# Nanobody edits against a bacterial 2OG-Fe(II) oxygenase

The target was a bacterial 2OG-Fe(II) oxygenase, possibly a single domain of it. Its binding site combined a helical face, a neighbouring strand and nearby loops.

Target sequence: MSITVGLGDDITLAFGVPLLLRAMPEAAEVNPGLARAILAREAQGKGVNKSNSGGWHSEESLMVWPEPEIQTLRGWIDAAIQSICRLPYRQSPQAVDIAYRATGWANVNRHGHYNNLHIHAGSHWAVVYYVAVGKEEPGHPLNGQLELRDPRPAAGHGRLPGFMFGRAITVRPQPGLLVVFPAWLEHWVHPFYGRGERISIAVNIDITRFDVRQPAGGPAPA

Starting nanobody: QVQLVETGGGLVQAGGSLRLSCVASGGTFIILSMGWFRQAPGKERDFVAGIGWALDSTYYQDSVKGRFTISRDNAKNTVYLQMNSLKPEDTAVYYCKARTFNLGPVSEAGSVWGRGTLVTVSS

Computed backbone of the complex, before any changes:
Amino acid sequence: MSITVGLGDDITLAFGVPLLLRAMPEAAEVNPGLARAILAREAQGKGVNKSNSGGWHSEESLMVWPEPEIQTLRGWIDAAIQSICRLPYRQSPQAVDIAYRATGWANVNRHGHYNNLHIHAGSHWAVVYYVAVGKEEPGHPLNGQLELRDPRPAAGHGRLPGFMFGRAITVRPQPGLLVVFPAWLEHWVHPFYGRGERISIAVNIDITRFDVRQPAGGPAPA
Amino acid sequence: QVQLVETGGGLVQAGGSLRLSCVASGGTFIILSMGWFRQAPGKERDFVAGIGWALDSTYYQDSVKGRFTISRDNAKNTVYLQMNSLKPEDTAVYYCKARTFNLGPVSEAGSVWGRGTLVTVSS
């Protein structure tokens, strides 16, 4: 991982949190099938209760569902996980070989529904993919947005313009947006106010093998 | 479990062409992507080209862009590498790689490698 700021050799940024935000260009072709698969399962059962307040949370078997749109999603997630895991290895990214377990589920949120502040303990990465975002009602500044919190406990005591000390990052859902962040990062989903359904897919990624091939005589990545 | 078998390597003169094939077989598996790597004598294994399995997304190392074309036939679980305008520097053992997804009790993604096929380009 490189955190060079470019202000000079003696100033650098430390304690970076990796965050992947990727718009999937094929989303319009794929999302209708994902929505159909998810809504069909919502119609068949009550789901499970986790961090959701209101809304519907599927069984955690999404990654083995048979629909062809899930096959596409598996490929998108695999590409994203390979990218973010290679962040510290930009000089030789193909030297990195990983294996992981993936546990996925869907959330269907309607008016007033949200997800509580939480982390995904025991995993390395959390993945969110937005299938449908509904129609937002005006007057709600953070309507249905994903909030990622600064993990440093005292950071808010020293605020300065342009620095992110103690601030949160919010991600506005867009159909086809794929988000990856460390599973230990505290986050929550603000209440969605509007019409239709906000449909998202969440996946926990547990790295089971992380191999890095070193070139002969080359330095180890940071 | 899943096995990858490469074919189509051989000896060719500079400027010539070869088409490599890689067939995935065995076990229960889902292909996420496939691609080609190569290893020249005394060098590390290096990426050549990759292709997604559900949608047509292709990736190429800069040194092969415009000369090599990757393609797939999902019905045959096969990926192809059409290599045109071959140069002596393309001489290497070419390996097929697949990223696969296991649909067993625990959903897992990982890599499978072929045994390789030798391509020799003479000057």

The binding verdicts here were computed from predicted structures, and nothing was measured. Numbering is sequential along each chain, without an antibody scheme. Each round edited the parent sequence, the best binder up to that point.

## CDR2 and CDR3 at the helical face

In round 1, the predicted affinity of the L55I and F101L variant came out far behind the parent sequence. Binder L55 had rested against target E26 and T72, and binder F101 against target M63 and R74. The variant had no reliable pose, and neither edit could be blamed alone.

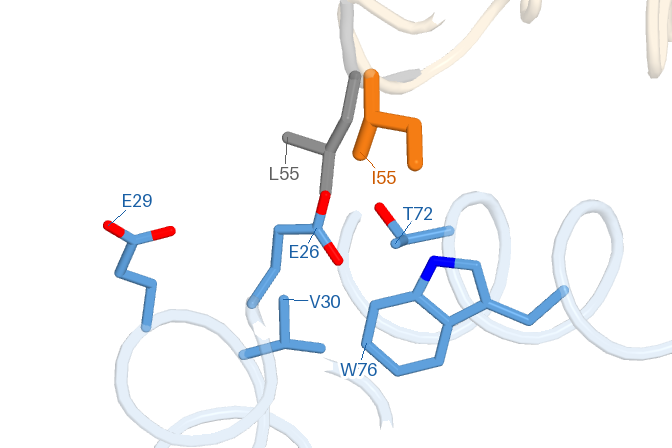
L55I near target E26, T72 and W76, with the old side chain gray, the new one orange and target residues blue. Dashes in these pictures mark polar contacts in a single prediction; only those that persist from model to model count as bonds in the text.

With L55E and L103F in round 2, affinity was expected to fall sharply. No dependable placement emerged. Glutamate may have repelled target E26, while phenylalanine may have been too bulky where binder L103 had met target V64.

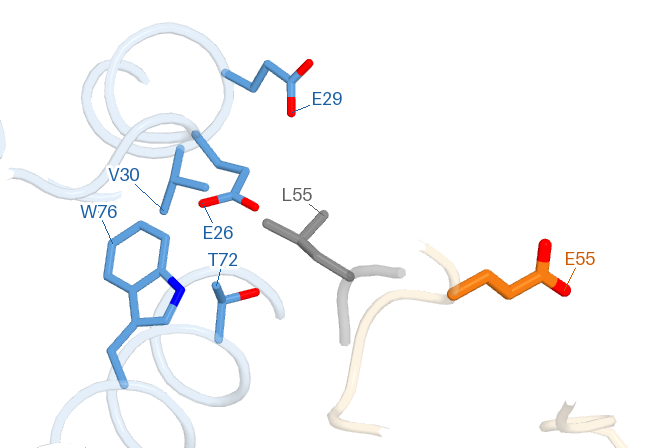
L55E overlaid on the earlier pose, near target E26, T72 and W76.

Carrying L55R, R99L and V106E, the round 3 binder was predicted to bind far worse than the parent sequence. Its pose was uncertain. Binder R99 had formed a salt bridge with target D78, touched Q82 and hydrogen-bonded to the I98 backbone. Leucine could supply neither the charge nor that hydrogen bond.

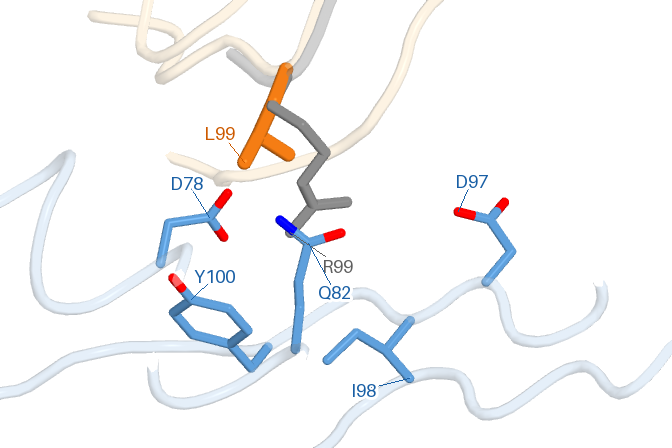
R99L overlaid on the earlier pose, near target D78, Q82 and I98.

In round 4, R99L, L103I and E108D were together predicted to be highly detrimental to binding. Again the binder could not be placed reliably. Losing R99 was the recurring suspect, although the other edits altered side chains that had lain against target V64 and R101.

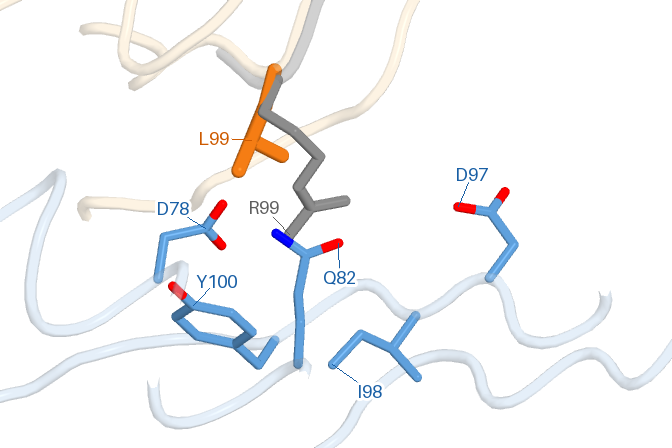
R99L superimposed on the earlier pose, beside target D78, I98 and Y100.

## The target strand and CDR1

The modelled binding of round 5's G104L and S107T variant fell far short of the parent sequence. Binder T107 kept the backbone hydrogen bond with target A102 and added contacts, including M63 and V64, while position 104 stayed without a steady partner. These contacts did not explain the loss, though CDR3 may have needed glycine's flexibility at 104.

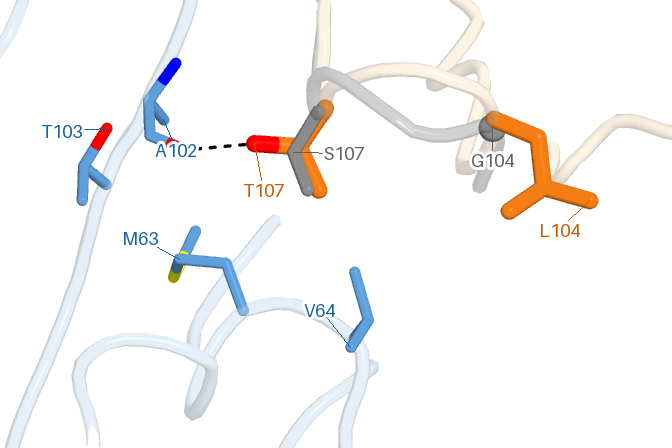
S107T and G104L with target M63, V64 and A102.

In round 6, the predicted affinity of the I30V and V106E variant came out ahead, and it became the parent sequence. Binder V30 still lay against target Q71, E106 only grazed target R101 where valine had packed, and framework E44 gained contact with target A216. An acid near R101 may have helped, but the edits were not tested separately.

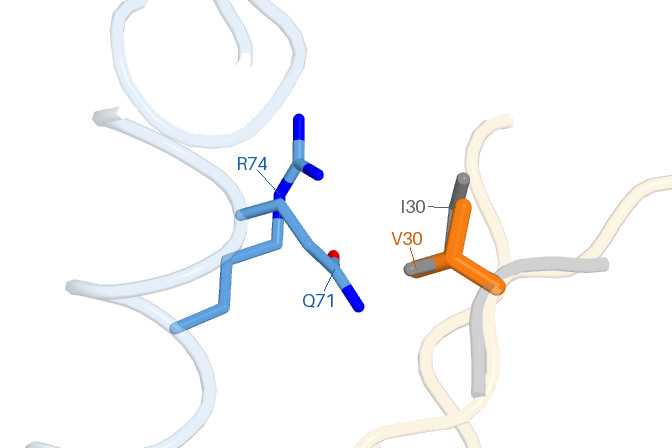
I30V with target Q71 and R74.

With E108L and A109Y in round 7, affinity was expected to drop steeply. Binder position 108 traded a hydrogen bond to target T208 for packing against R101. Binder Y109 kept its backbone bond with target Y100 and reached M63, R74, D78 and A102, but binder L103 and E44 lost their contacts. The large ring may have displaced the loop.

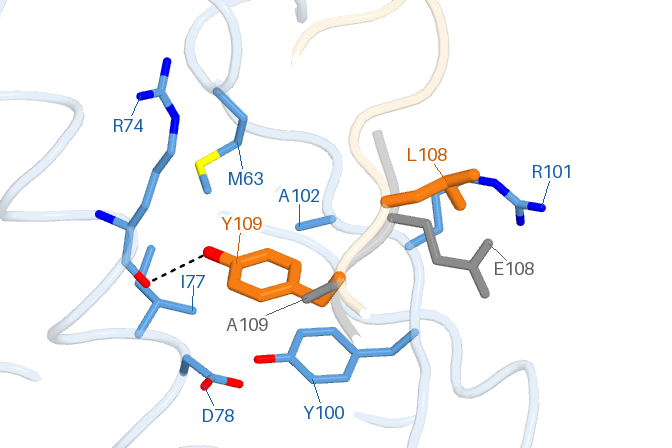
A109Y and E108L among target M63, R74, D78, Y100 and R101.

## Around the target helix

Carrying W53F, R99E and F101P, the round 8 binder was predicted to bind far worse than the parent sequence. No trustworthy pose was found. Binder W53 had lacked a steady contact, but E99 would have set like charge against target D78, and proline removed the ring that had covered target M63 and R74.

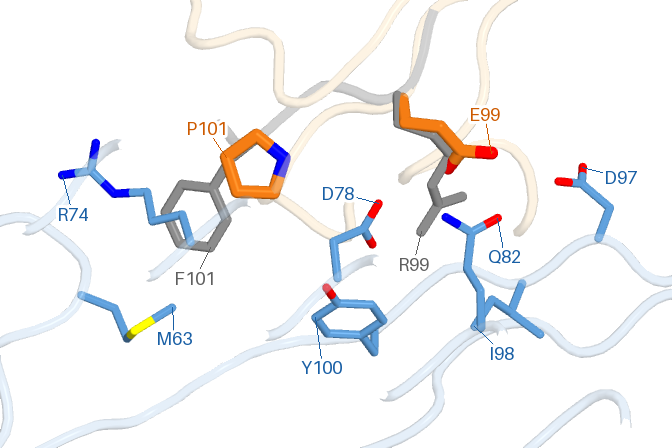
R99E and F101P overlaid on the earlier pose, near target M63, R74 and D78.

In round 9, L32F, G52R and G110Y were together predicted to be about neutral, and were not kept. Binder F32 added target G75 to its contacts with R74 and D78, binder Y110 settled against target A99, and R52 found no steady partner. Binder L55 lost target E26 and binder E44 lost target A216, so gains and losses may have cancelled.

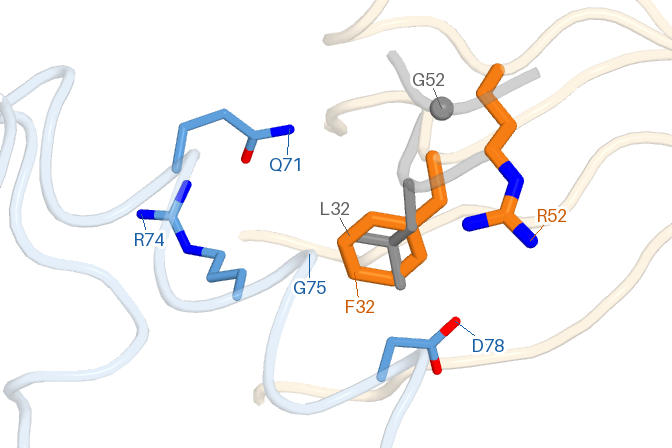
L32F and G52R with target R74, G75 and D78.

The computed binding of round 10's R99E and S107D variant badly underperformed the parent sequence. Its pose was unresolved. Charge reversal opposite target D78 was a plausible cause, though aspartate beside target A102 may have contributed. Every variant lacking binder R99 had fared similarly, always with other edits present.

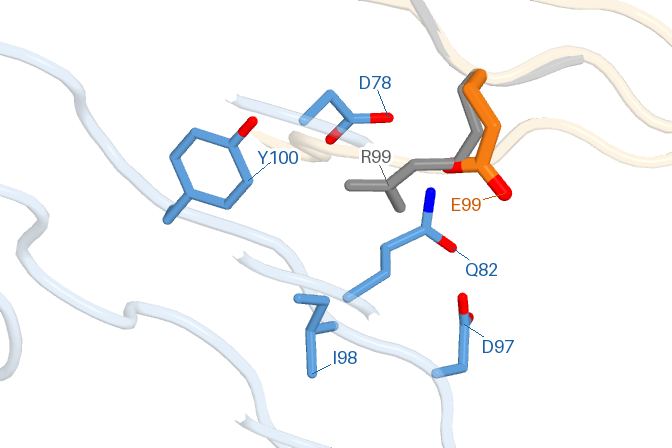
R99E overlaid on the earlier pose, near target D78, Q82 and I98.

In round 11, the predicted affinity of the I31N and L55Y variant came out far behind. The binder had no convincing placement. Its I31 had bonded to target Q71 through the backbone, which asparagine could also offer, so a changed CDR1 shape or tyrosine's bulk beside target E26 may have been responsible.

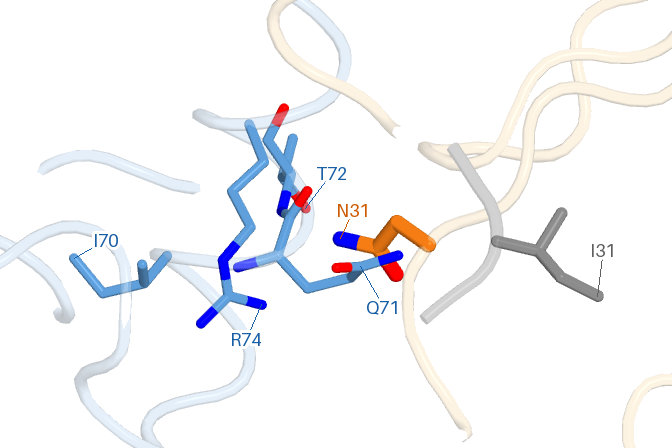
I31N overlaid on the earlier pose, near target Q71, T72 and R74.

With L55K and F101L in round 12, affinity was expected to decrease. Binder K55 still touched target E26 but formed no salt bridge. Binder L101 kept target R74 and lost M63, suggesting that leucine was too small to span the patch phenylalanine had covered.

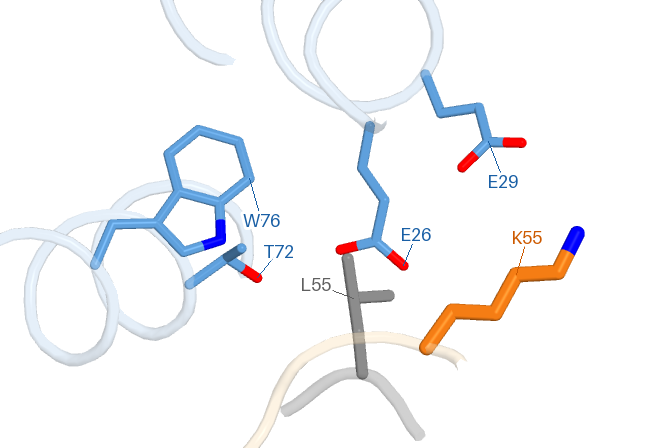
L55K with target E26, T72 and W76.

## CDR3 along the strand, and CDR2 position 52

Carrying S107T and E108L, the round 13 binder was predicted to bind worse than the parent sequence. Binder T107 held the backbone bond with target A102 and added contact with V64, while binder L108 lay against target R101 instead of bonding to T208. As in rounds 5 and 7, extra packing here did not bring a better result.

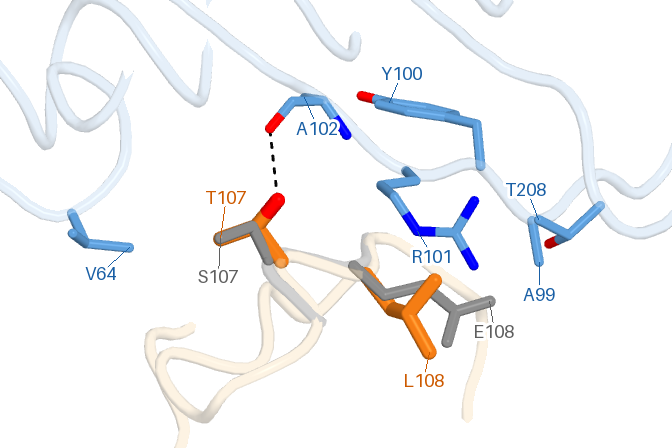
S107T and E108L with target V64, R101, A102 and T208.

In round 14, G52K and S107G were together predicted to benefit binding, and both entered the parent sequence. Binder K52 only brushed target A79, and G107 kept the backbone bond with target A102. Binder A54, F101 and E106 gained packing against target Q71, A102 and R101 respectively, although the bond to target T208 disappeared. Glycine may have let the loop sit closer.

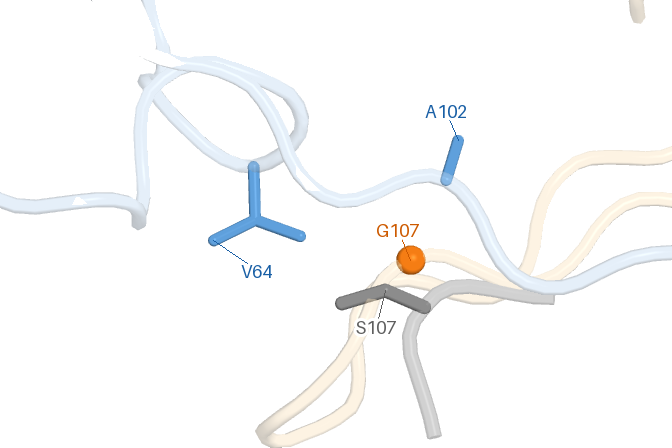
S107G with target V64 and A102.

The modelled binding of round 15's K52R and G107S variant roughly paralleled the parent sequence, which was retained. Binder R52 likewise skimmed target A79, and the A102 backbone bond persisted. The bond to target T208 returned, while some packing on Q82, R101 and A102 was lost. Glycine therefore seemed dispensable, and a basic residue at binder position 52 may have mattered, although round 9 had shown no net gain with one.

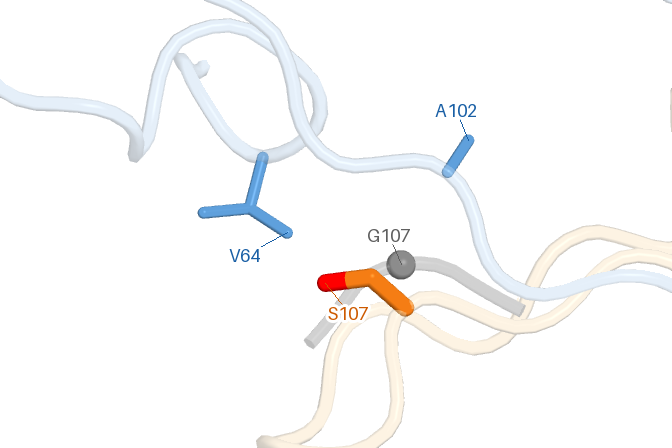
G107S with target V64 and A102.

In round 16, the predicted affinity of the N102L, E106I and S111T variant came out ahead, and all were kept. Binder I106 still lay against target R101 but gave up glutamate's salt bridge. Binder T111 preserved the hydrogen bond to target D97, and binder position 102 had no steady contact before or after. The contacts did not explain the gain.

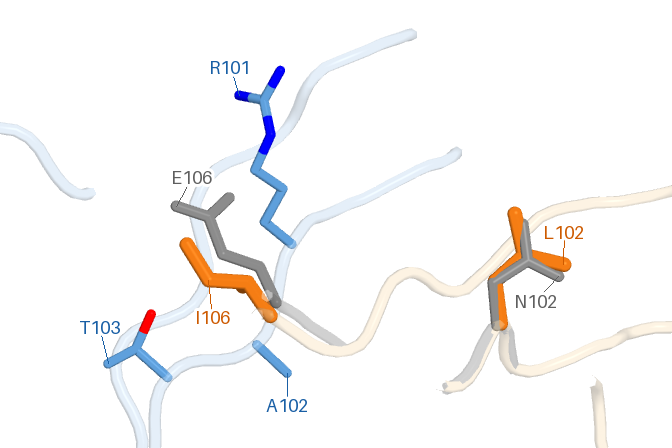
E106I and N102L with target R101, A102 and T103.

## The whole interface

The round 16 variant was the best design, predicted to bind far better than the start and with a confidently modelled interface. Its net edits were I30V, G52K, N102L, V106I, S107G and S111T.

Final sequence: QVQLVETGGGLVQAGGSLRLSCVASGGTFVILSMGWFRQAPGKERDFVAGIKWALDSTYYQDSVKGRFTISRDNAKNTVYLQMNSLKPEDTAVYYCKARTFLLGPIGEAGTVWGRGTLVTVSS

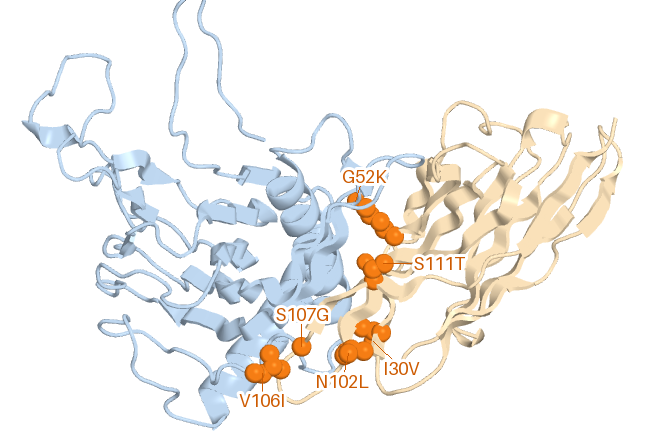
The final complex, with the target pale blue, the binder pale orange and side chains that differ from the start as orange spheres.

The predictions favored a CDR3 that paired with the target strand, backbone to backbone, through binder positions 107 and 109 opposite target A102 and Y100. Small residues suited this pairing: glycine or serine at 107 and alanine at 109. The best designs also kept binder R99 against target D78, F101 across target M63 and R74, L103 on target V64, and a hydroxyl at 111 for target D97. Aliphatic residues at binder positions 30 to 32 and leucine at 55 lined the helical face.

The predictions disfavored variants that replaced binder R99, L55 or F101, put threonine or aspartate at 107, replaced E108, or added bulk at 104 or 109. Because edits always came in combination, each of these preferences remained an inference.